Biochemist: How does a nanobody grip a surface where greasy side chains, which favor burial, lie among charged ones, which favor water? The target is a type II toxin-antitoxin system RelE family toxin.

Target: MLYSIEYTTHALKFLQALPRETGEVLFDAIERLVDNPKRKGSVRRGNTPSTFYVRVEARDQRYRVSYEIREQRLVIIVLKVNEARVRRRQ

Starting nanobody: QVQLVESGGGSVQAGGSLRLSCAASGNTSKIYIMGWFRQAPGKEREGVAALNIRVGLTYYADSVKGRFTVSLDNAKNTVYLQMNSLKPEDTALYYCAASGYFSFNVTVDESDYDYWGQGTQVTVSA

Folding the sequences together gives this model.
């Protein structure tokens, strides 16, 4: 079953700021959700049954891609993308 | 390689509408952005509208916002430019173009476009 992918403005703004190679790695990981939106490595967010995230590594940095599955419409909505590593600076 | 063929140009009275088509053929699996450019006599070519076909982001020049709409038919590998409320200043040779460089953005910088059509003439009489 094949899903379409939509992006929020918030998610696109983050993705647009990435280096091209990093952005392409994230794009490929997001596109793999088309065939299986609950694939290995997808983690359900506890308070919402339709919201998930996956971790993606690119260029020694870690990213979290948060998304919602709209099963009735066969749509995955990429809600936001975060870089996990940056907050470790103290 | 990718070939682009425009069609749908012609003559129309001011206030009228035209729909341009751009059929893409060849190795189209690596196309990310489709754009429309135009060149009026004695003017430089300018970007009119563009669509990032992977993320759905669109661009329109200020002079055409609200009047022109770019869209894609994936089944036919065809991008359209619907032109409404046409004005004499829209008279130009219209080119379809495509970019194979990955992006989450949309652009109308000509240097980012790898493939170009031959152009189709649009003439709007007062």
């Amino acid at each position: 079953m094949l899903y379409s992918i939509e992006y929020t403005t918030h998610a696109l703004k983050f993705l647009q700021a990435l280096p091209r190679e990093t952005g392409e790695v994230l794009f490929d990981a997001i596109e793999r959700l088309v065939d299986n939106p609950k694939r290995k490595g997808s983690v359900r967010r506890g308070n919402t049954p339709s919201t998930f995230y996956v971790r993606v590594e690119a260029r020694d940095q870690r990213y979290r891609v948060s998304y919602e599955i709209r099963e009735q419409r066969l749509v995955i909505i990429v809600l936001k993308v975060n870089e996990a590593r940056v907050r470790r600076r103290q | 390689q990718v070939q682009l063929v425009e069609s749908g140009g012609g003559s129309v009275q001011a206030g009228g509408s035209l729909r341009l088509s751009c059929a893409a053929s060849g190795n189209t699996s690596k196309i990310y952005i489709m754009g429309w450019f135009r060149q009026a006599p004695g003017k430089e070519r300018e970007g009119v509208a563009a669509l990032n076909i992977r993320v759905g982001l669109t661009y329109y020049a200020d002079s055409v916002k609200g009047r022109f709409t770019v869209s894609l038919d994936n089944a036919k590998n065809t991008v359209y430019l619907q032109m409404n409320s046409l004005k004499p200043e829209d008279t130009a040779l219209y080119y379809c173009a495509a970019s194979g460089y990955f992006s989450f953005n949309v652009t109308v910088d000509e240097s980012d476009y790898d493939y170009w059509g031959q152009g189709t003439q649009v003439t709007v009489s007062a």

Structural biologist: The structures and outcomes here are all computed, not measured. Numbering runs sequentially along each chain. The target offers Y7 on a strand and L12, L15, Q16, R20, G23, E24, F27 and E31 on helices. The binder approaches with Y32 in CDR1, R54 and V55 in CDR2, and Y101, F102 and F104 in CDR3.

Biochemist: What does Y101F/F104M do in CDR3?

Structural biologist: By the model, that variant is far less likely to bind. Originally Y101 rests on the target's R20, while F104 nestles among its Y7, L15, Q16, G23 and F27 and makes a backbone hydrogen bond to Q16. The variant has no reliable placement. Flexible methionine may replace a flat ring poorly, but Y101 also loses its hydroxyl.

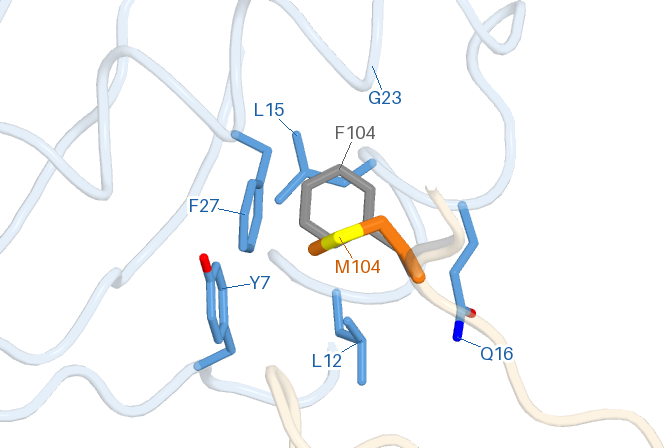
F104M near the target's Y7, L15, Q16 and F27, with the old side chain gray, the new one orange and target residues blue. In every panel, a dashed line is a polar contact in that particular model; the text goes by what most predictions agree on, which may be fewer bonds.

Biochemist: And Y32R/F104L?

Structural biologist: Predicted binding is far less likely, with no convincing pose. Both original rings touch the target's F27, so the pair removes two aromatic partners at once.

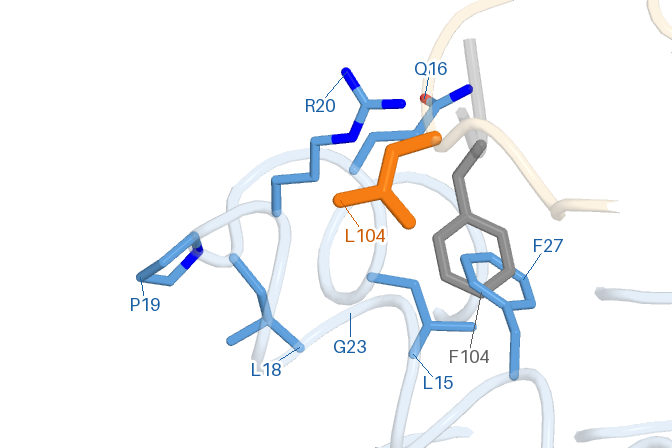
F104L with the target's L15, Q16, G23 and F27.

Biochemist: What about F104I alone?

Structural biologist: It is far less likely to bind, by the model, and cannot be placed with confidence. Isoleucine is hydrophobic too, so I infer that this hollow needs phenylalanine's shape and reach.

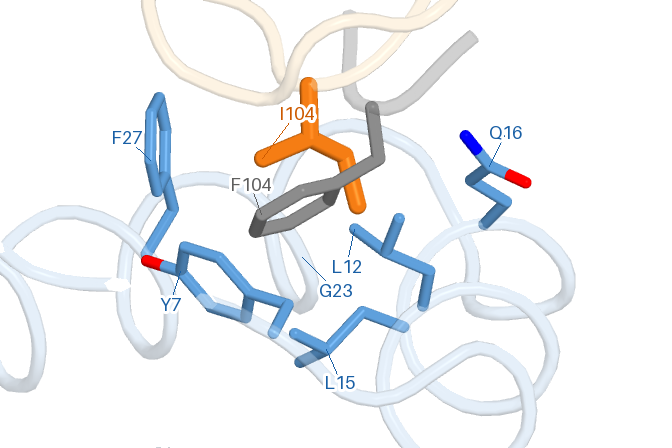
F104I with the target's Y7, L12, L15 and F27.

Biochemist: How does Y101W fare?

Structural biologist: The model makes it less likely to bind. Tryptophan lies against the target's R20 just as tyrosine does, so the contacts don't explain the drop.

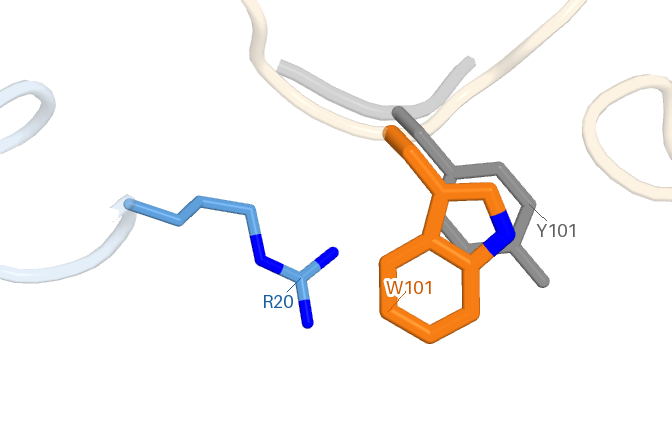
Y101W beside the target's R20.

Biochemist: And Y32F, in CDR1?

Structural biologist: Its predicted chance of binding is about unchanged. Either ring meets the target's F27, suggesting the hydroxyl adds little. The starting sequence remains the working design.

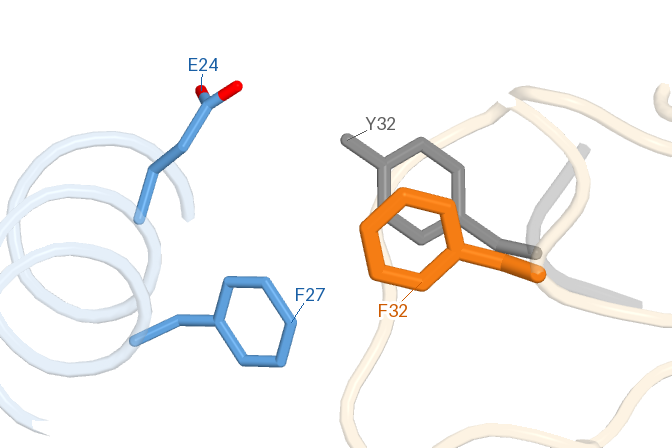
Y32F with the target's E24 and F27.

Biochemist: What comes of L57V, in CDR2?

Structural biologist: This one is more likely to bind, by the model, and becomes the working design. Leucine grazes the target's Q16; valine grazes both L12 and Q16. A shorter, branched side chain may suit this edge, though such faint contacts explain little.

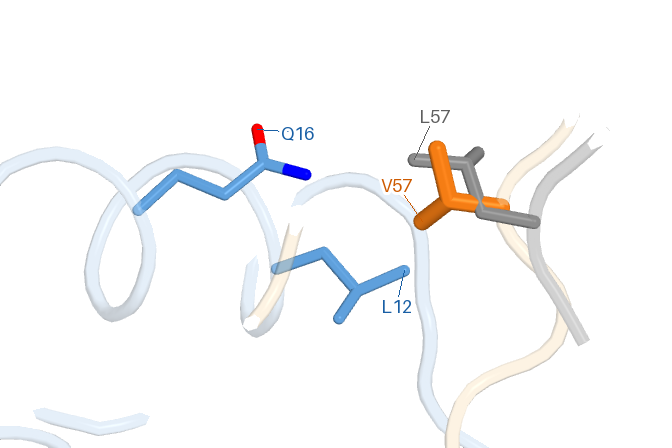
L57V near the target's L12 and Q16.

Biochemist: Staying in CDR2, R54L/V55Y?

Structural biologist: Binding becomes far less likely in the prediction. In the working design, R54 leans on the target's F27 and V55 fits against its Y7 and L12. The variant finds no dependable pose. Tyrosine might crowd valine's spot, but either mutation could be responsible.

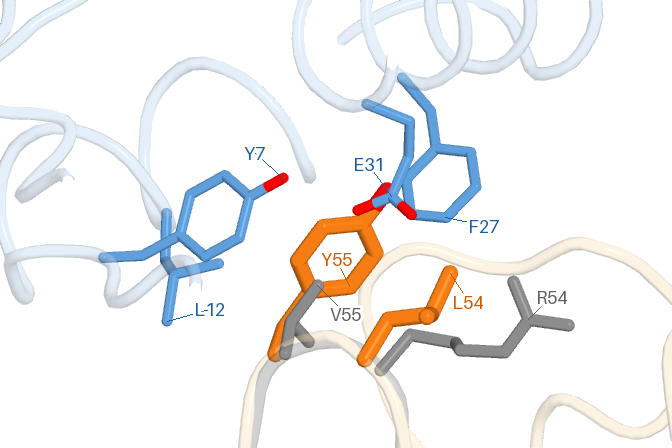
R54L/V55Y laid onto the earlier design's pose, with the target's Y7, L12, F27 and E31.

Biochemist: What happens with M34V/V57A?

Structural biologist: The model rates it far less likely to bind. Position 34, in CDR1, has no steady target contact either way. A57 loses the light touch on the target's L12, and F102 leaves its G23. Yet R54 gains a salt bridge to the target's E31, Y101 reaches its E24 and F104 its L12. The contacts leave the large drop unexplained; M34 may support the nanobody's fold.

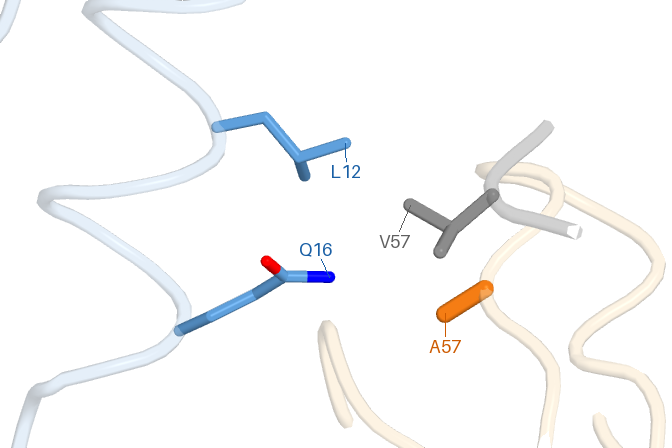
V57A near the target's L12 and Q16.

Biochemist: And R54Y/Y101R?

Structural biologist: That pair is more likely to bind, by the model, and joins L57V in the working design. Y54 keeps arginine's contact with the target's F27 and adds its E31, plausibly because a ring with a polar tip suits that mixed patch. R101 only brushes the target's R20, where tyrosine lay against it. This step cannot divide the credit.

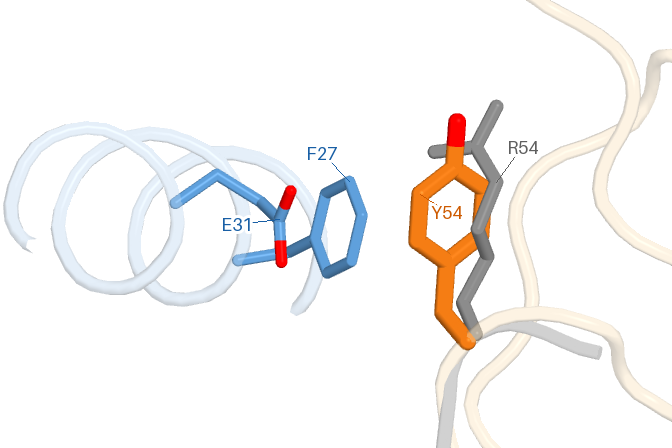
R54Y with the target's F27 and E31.

Biochemist: What does F102D do in CDR3?

Structural biologist: It leaves the design far less likely to bind, by the model. F102 covers the target's G23, E24 and F27, and its backbone now hydrogen-bonds to R20. With aspartate, no trustworthy pose emerges. Losing the ring and putting a negative charge near E24 probably both cost.

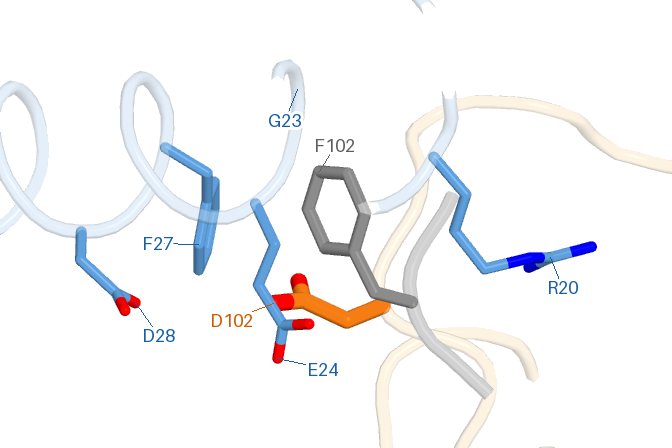
F102D laid onto the earlier design's pose, with the target's R20, G23, E24 and F27.

Biochemist: And N105E, along the same loop?

Structural biologist: The prediction is that it is less likely to bind. Asparagine skims the target's Q16, whereas glutamate presses against it. Perhaps the closer contact costs the carboxylate water without supplying a countercharge.

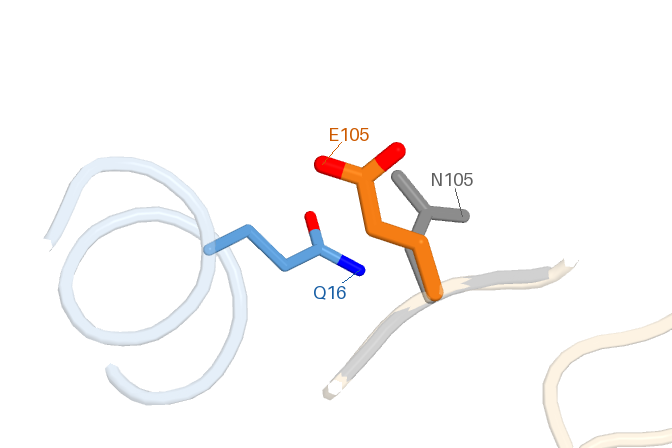
N105E beside the target's Q16.

Biochemist: How about F102L?

Structural biologist: Modelled binding is far less likely. Leucine keeps the target's E24 and F27 but loses G23 and the backbone bond to R20. F104 also slips off G23, although R101 settles against R20. Glycine has no side chain, so a flat ring can presumably lie close to the helix there in a way leucine cannot.

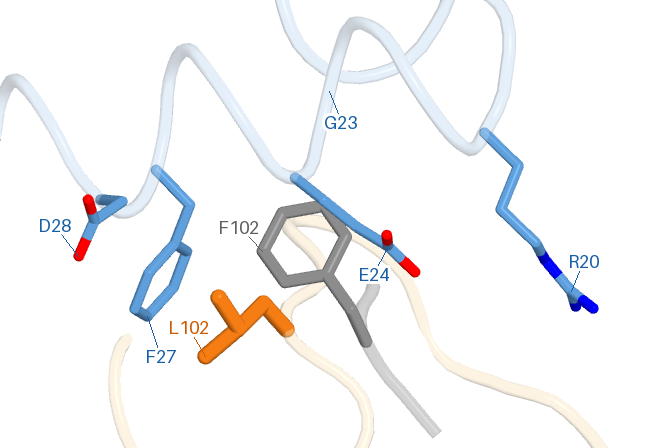
F102L with the target's R20, G23, E24 and F27.

Biochemist: What follows from Y32W/F104Q?

Structural biologist: The variant is far less likely to bind, by the model, and its placement is uncertain. Y32 normally meets the target's F27, and F104's hollow in the working design includes the target's L12. Polar glutamine probably suits that greasy setting badly, while tryptophan's own effect is unresolved.

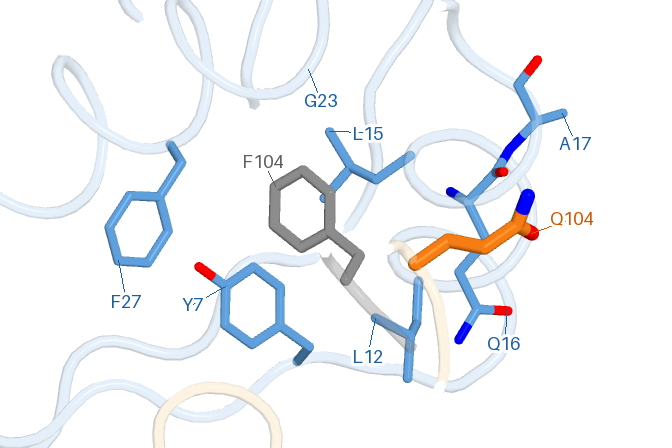
F104Q laid onto the earlier design's pose, with the target's Y7, L12, L15 and F27.

Biochemist: And Y32A/F104Y?

Structural biologist: Here the model finds binding far less likely, with no settled pose. Alanine removes a ring from the target's F27, and tyrosine may push a hydroxyl into the hollow. Since they come together, tyrosine alone isn't ruled out.

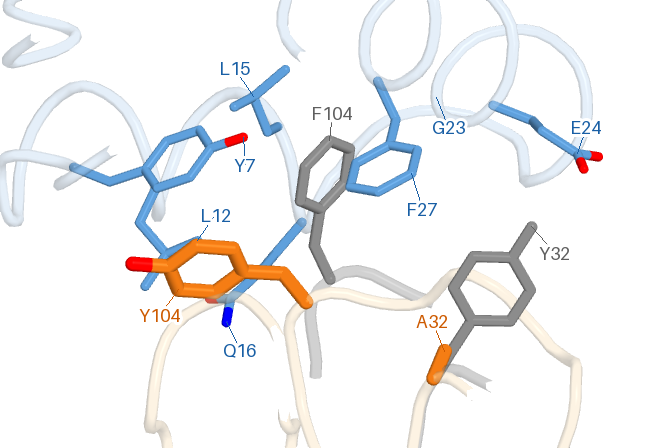
Y32A/F104Y laid onto the earlier design's pose, with the target's Y7, L15, E24 and F27.

Biochemist: What about Y54R/V57L?

Structural biologist: By the model, it is less likely to bind. R54 keeps the target's F27 but loses E31, L57 sits against its L12, and N105 gains a hydrogen bond to its Q16. Only Y101R remains changed from the start, so the two CDR2 mutations appear useful as a pair.

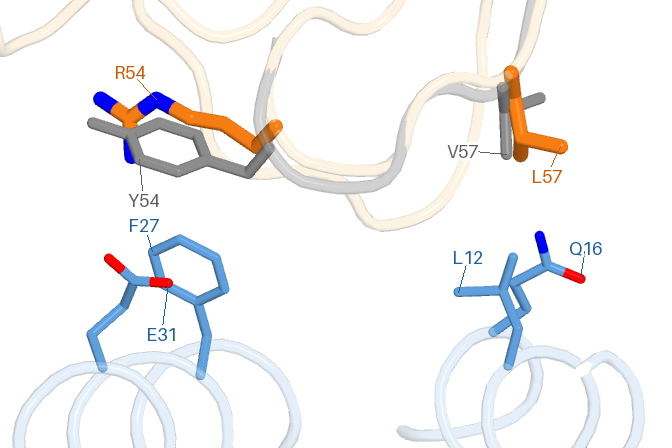
Y54R/V57L with the target's L12, Q16, F27 and E31.

Biochemist: And F104V/N105G?

Structural biologist: It comes out far less likely to bind in the model, without a credible pose. Valine is probably too small to span from the target's Y7 to its F27. Glycine removes the side chain near its Q16 and may also loosen CDR3.

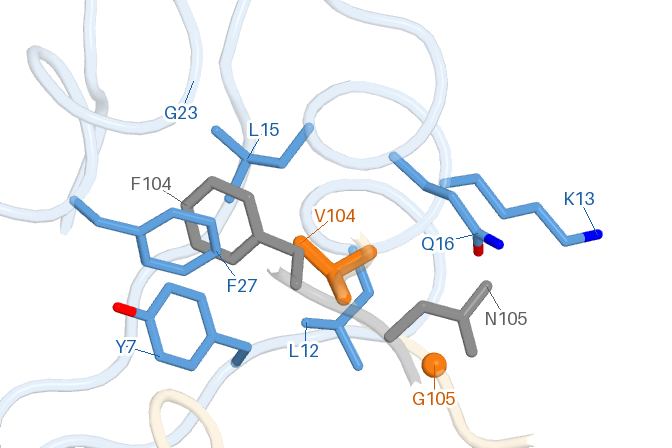
F104V/N105G with the target's Y7, L15, Q16 and F27.

Biochemist: Which design comes out best overall?

Structural biologist: The one carrying R54Y/L57V/Y101R. By the model it is far more likely to bind than the start, though its interface is predicted with only moderate confidence.

Final nanobody: QVQLVESGGGSVQAGGSLRLSCAASGNTSKIYIMGWFRQAPGKEREGVAALNIYVGVTYYADSVKGRFTVSLDNAKNTVYLQMNSLKPEDTALYYCAASGRFSFNVTVDESDYDYWGQGTQVTVSA

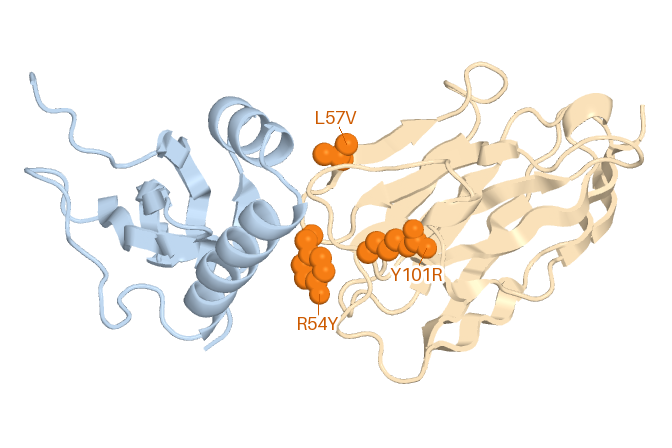
The whole final complex, with the target pale blue, the binder pale orange and side chains differing from the start as orange spheres.

Biochemist: So what does this target want from a binder?

Structural biologist: The predictions favor aromatic rings gathered around the target's F27. Two CDR3 phenylalanines carry the interface: F104 in the hollow lined by the target's Y7, L12 and L15, and F102 over its G23 and E24, each with a backbone hydrogen bond. Tyrosine or phenylalanine serves at binder position 32. Y54 and R101 are favored together, V55 covers the target's Y7 and L12, and valine beats leucine at 57. The predictions argue against aliphatic replacements at 102 or 104, acids at 102 or 105, and tryptophan at 101. Extra contacts alone do not make predicted binding more likely.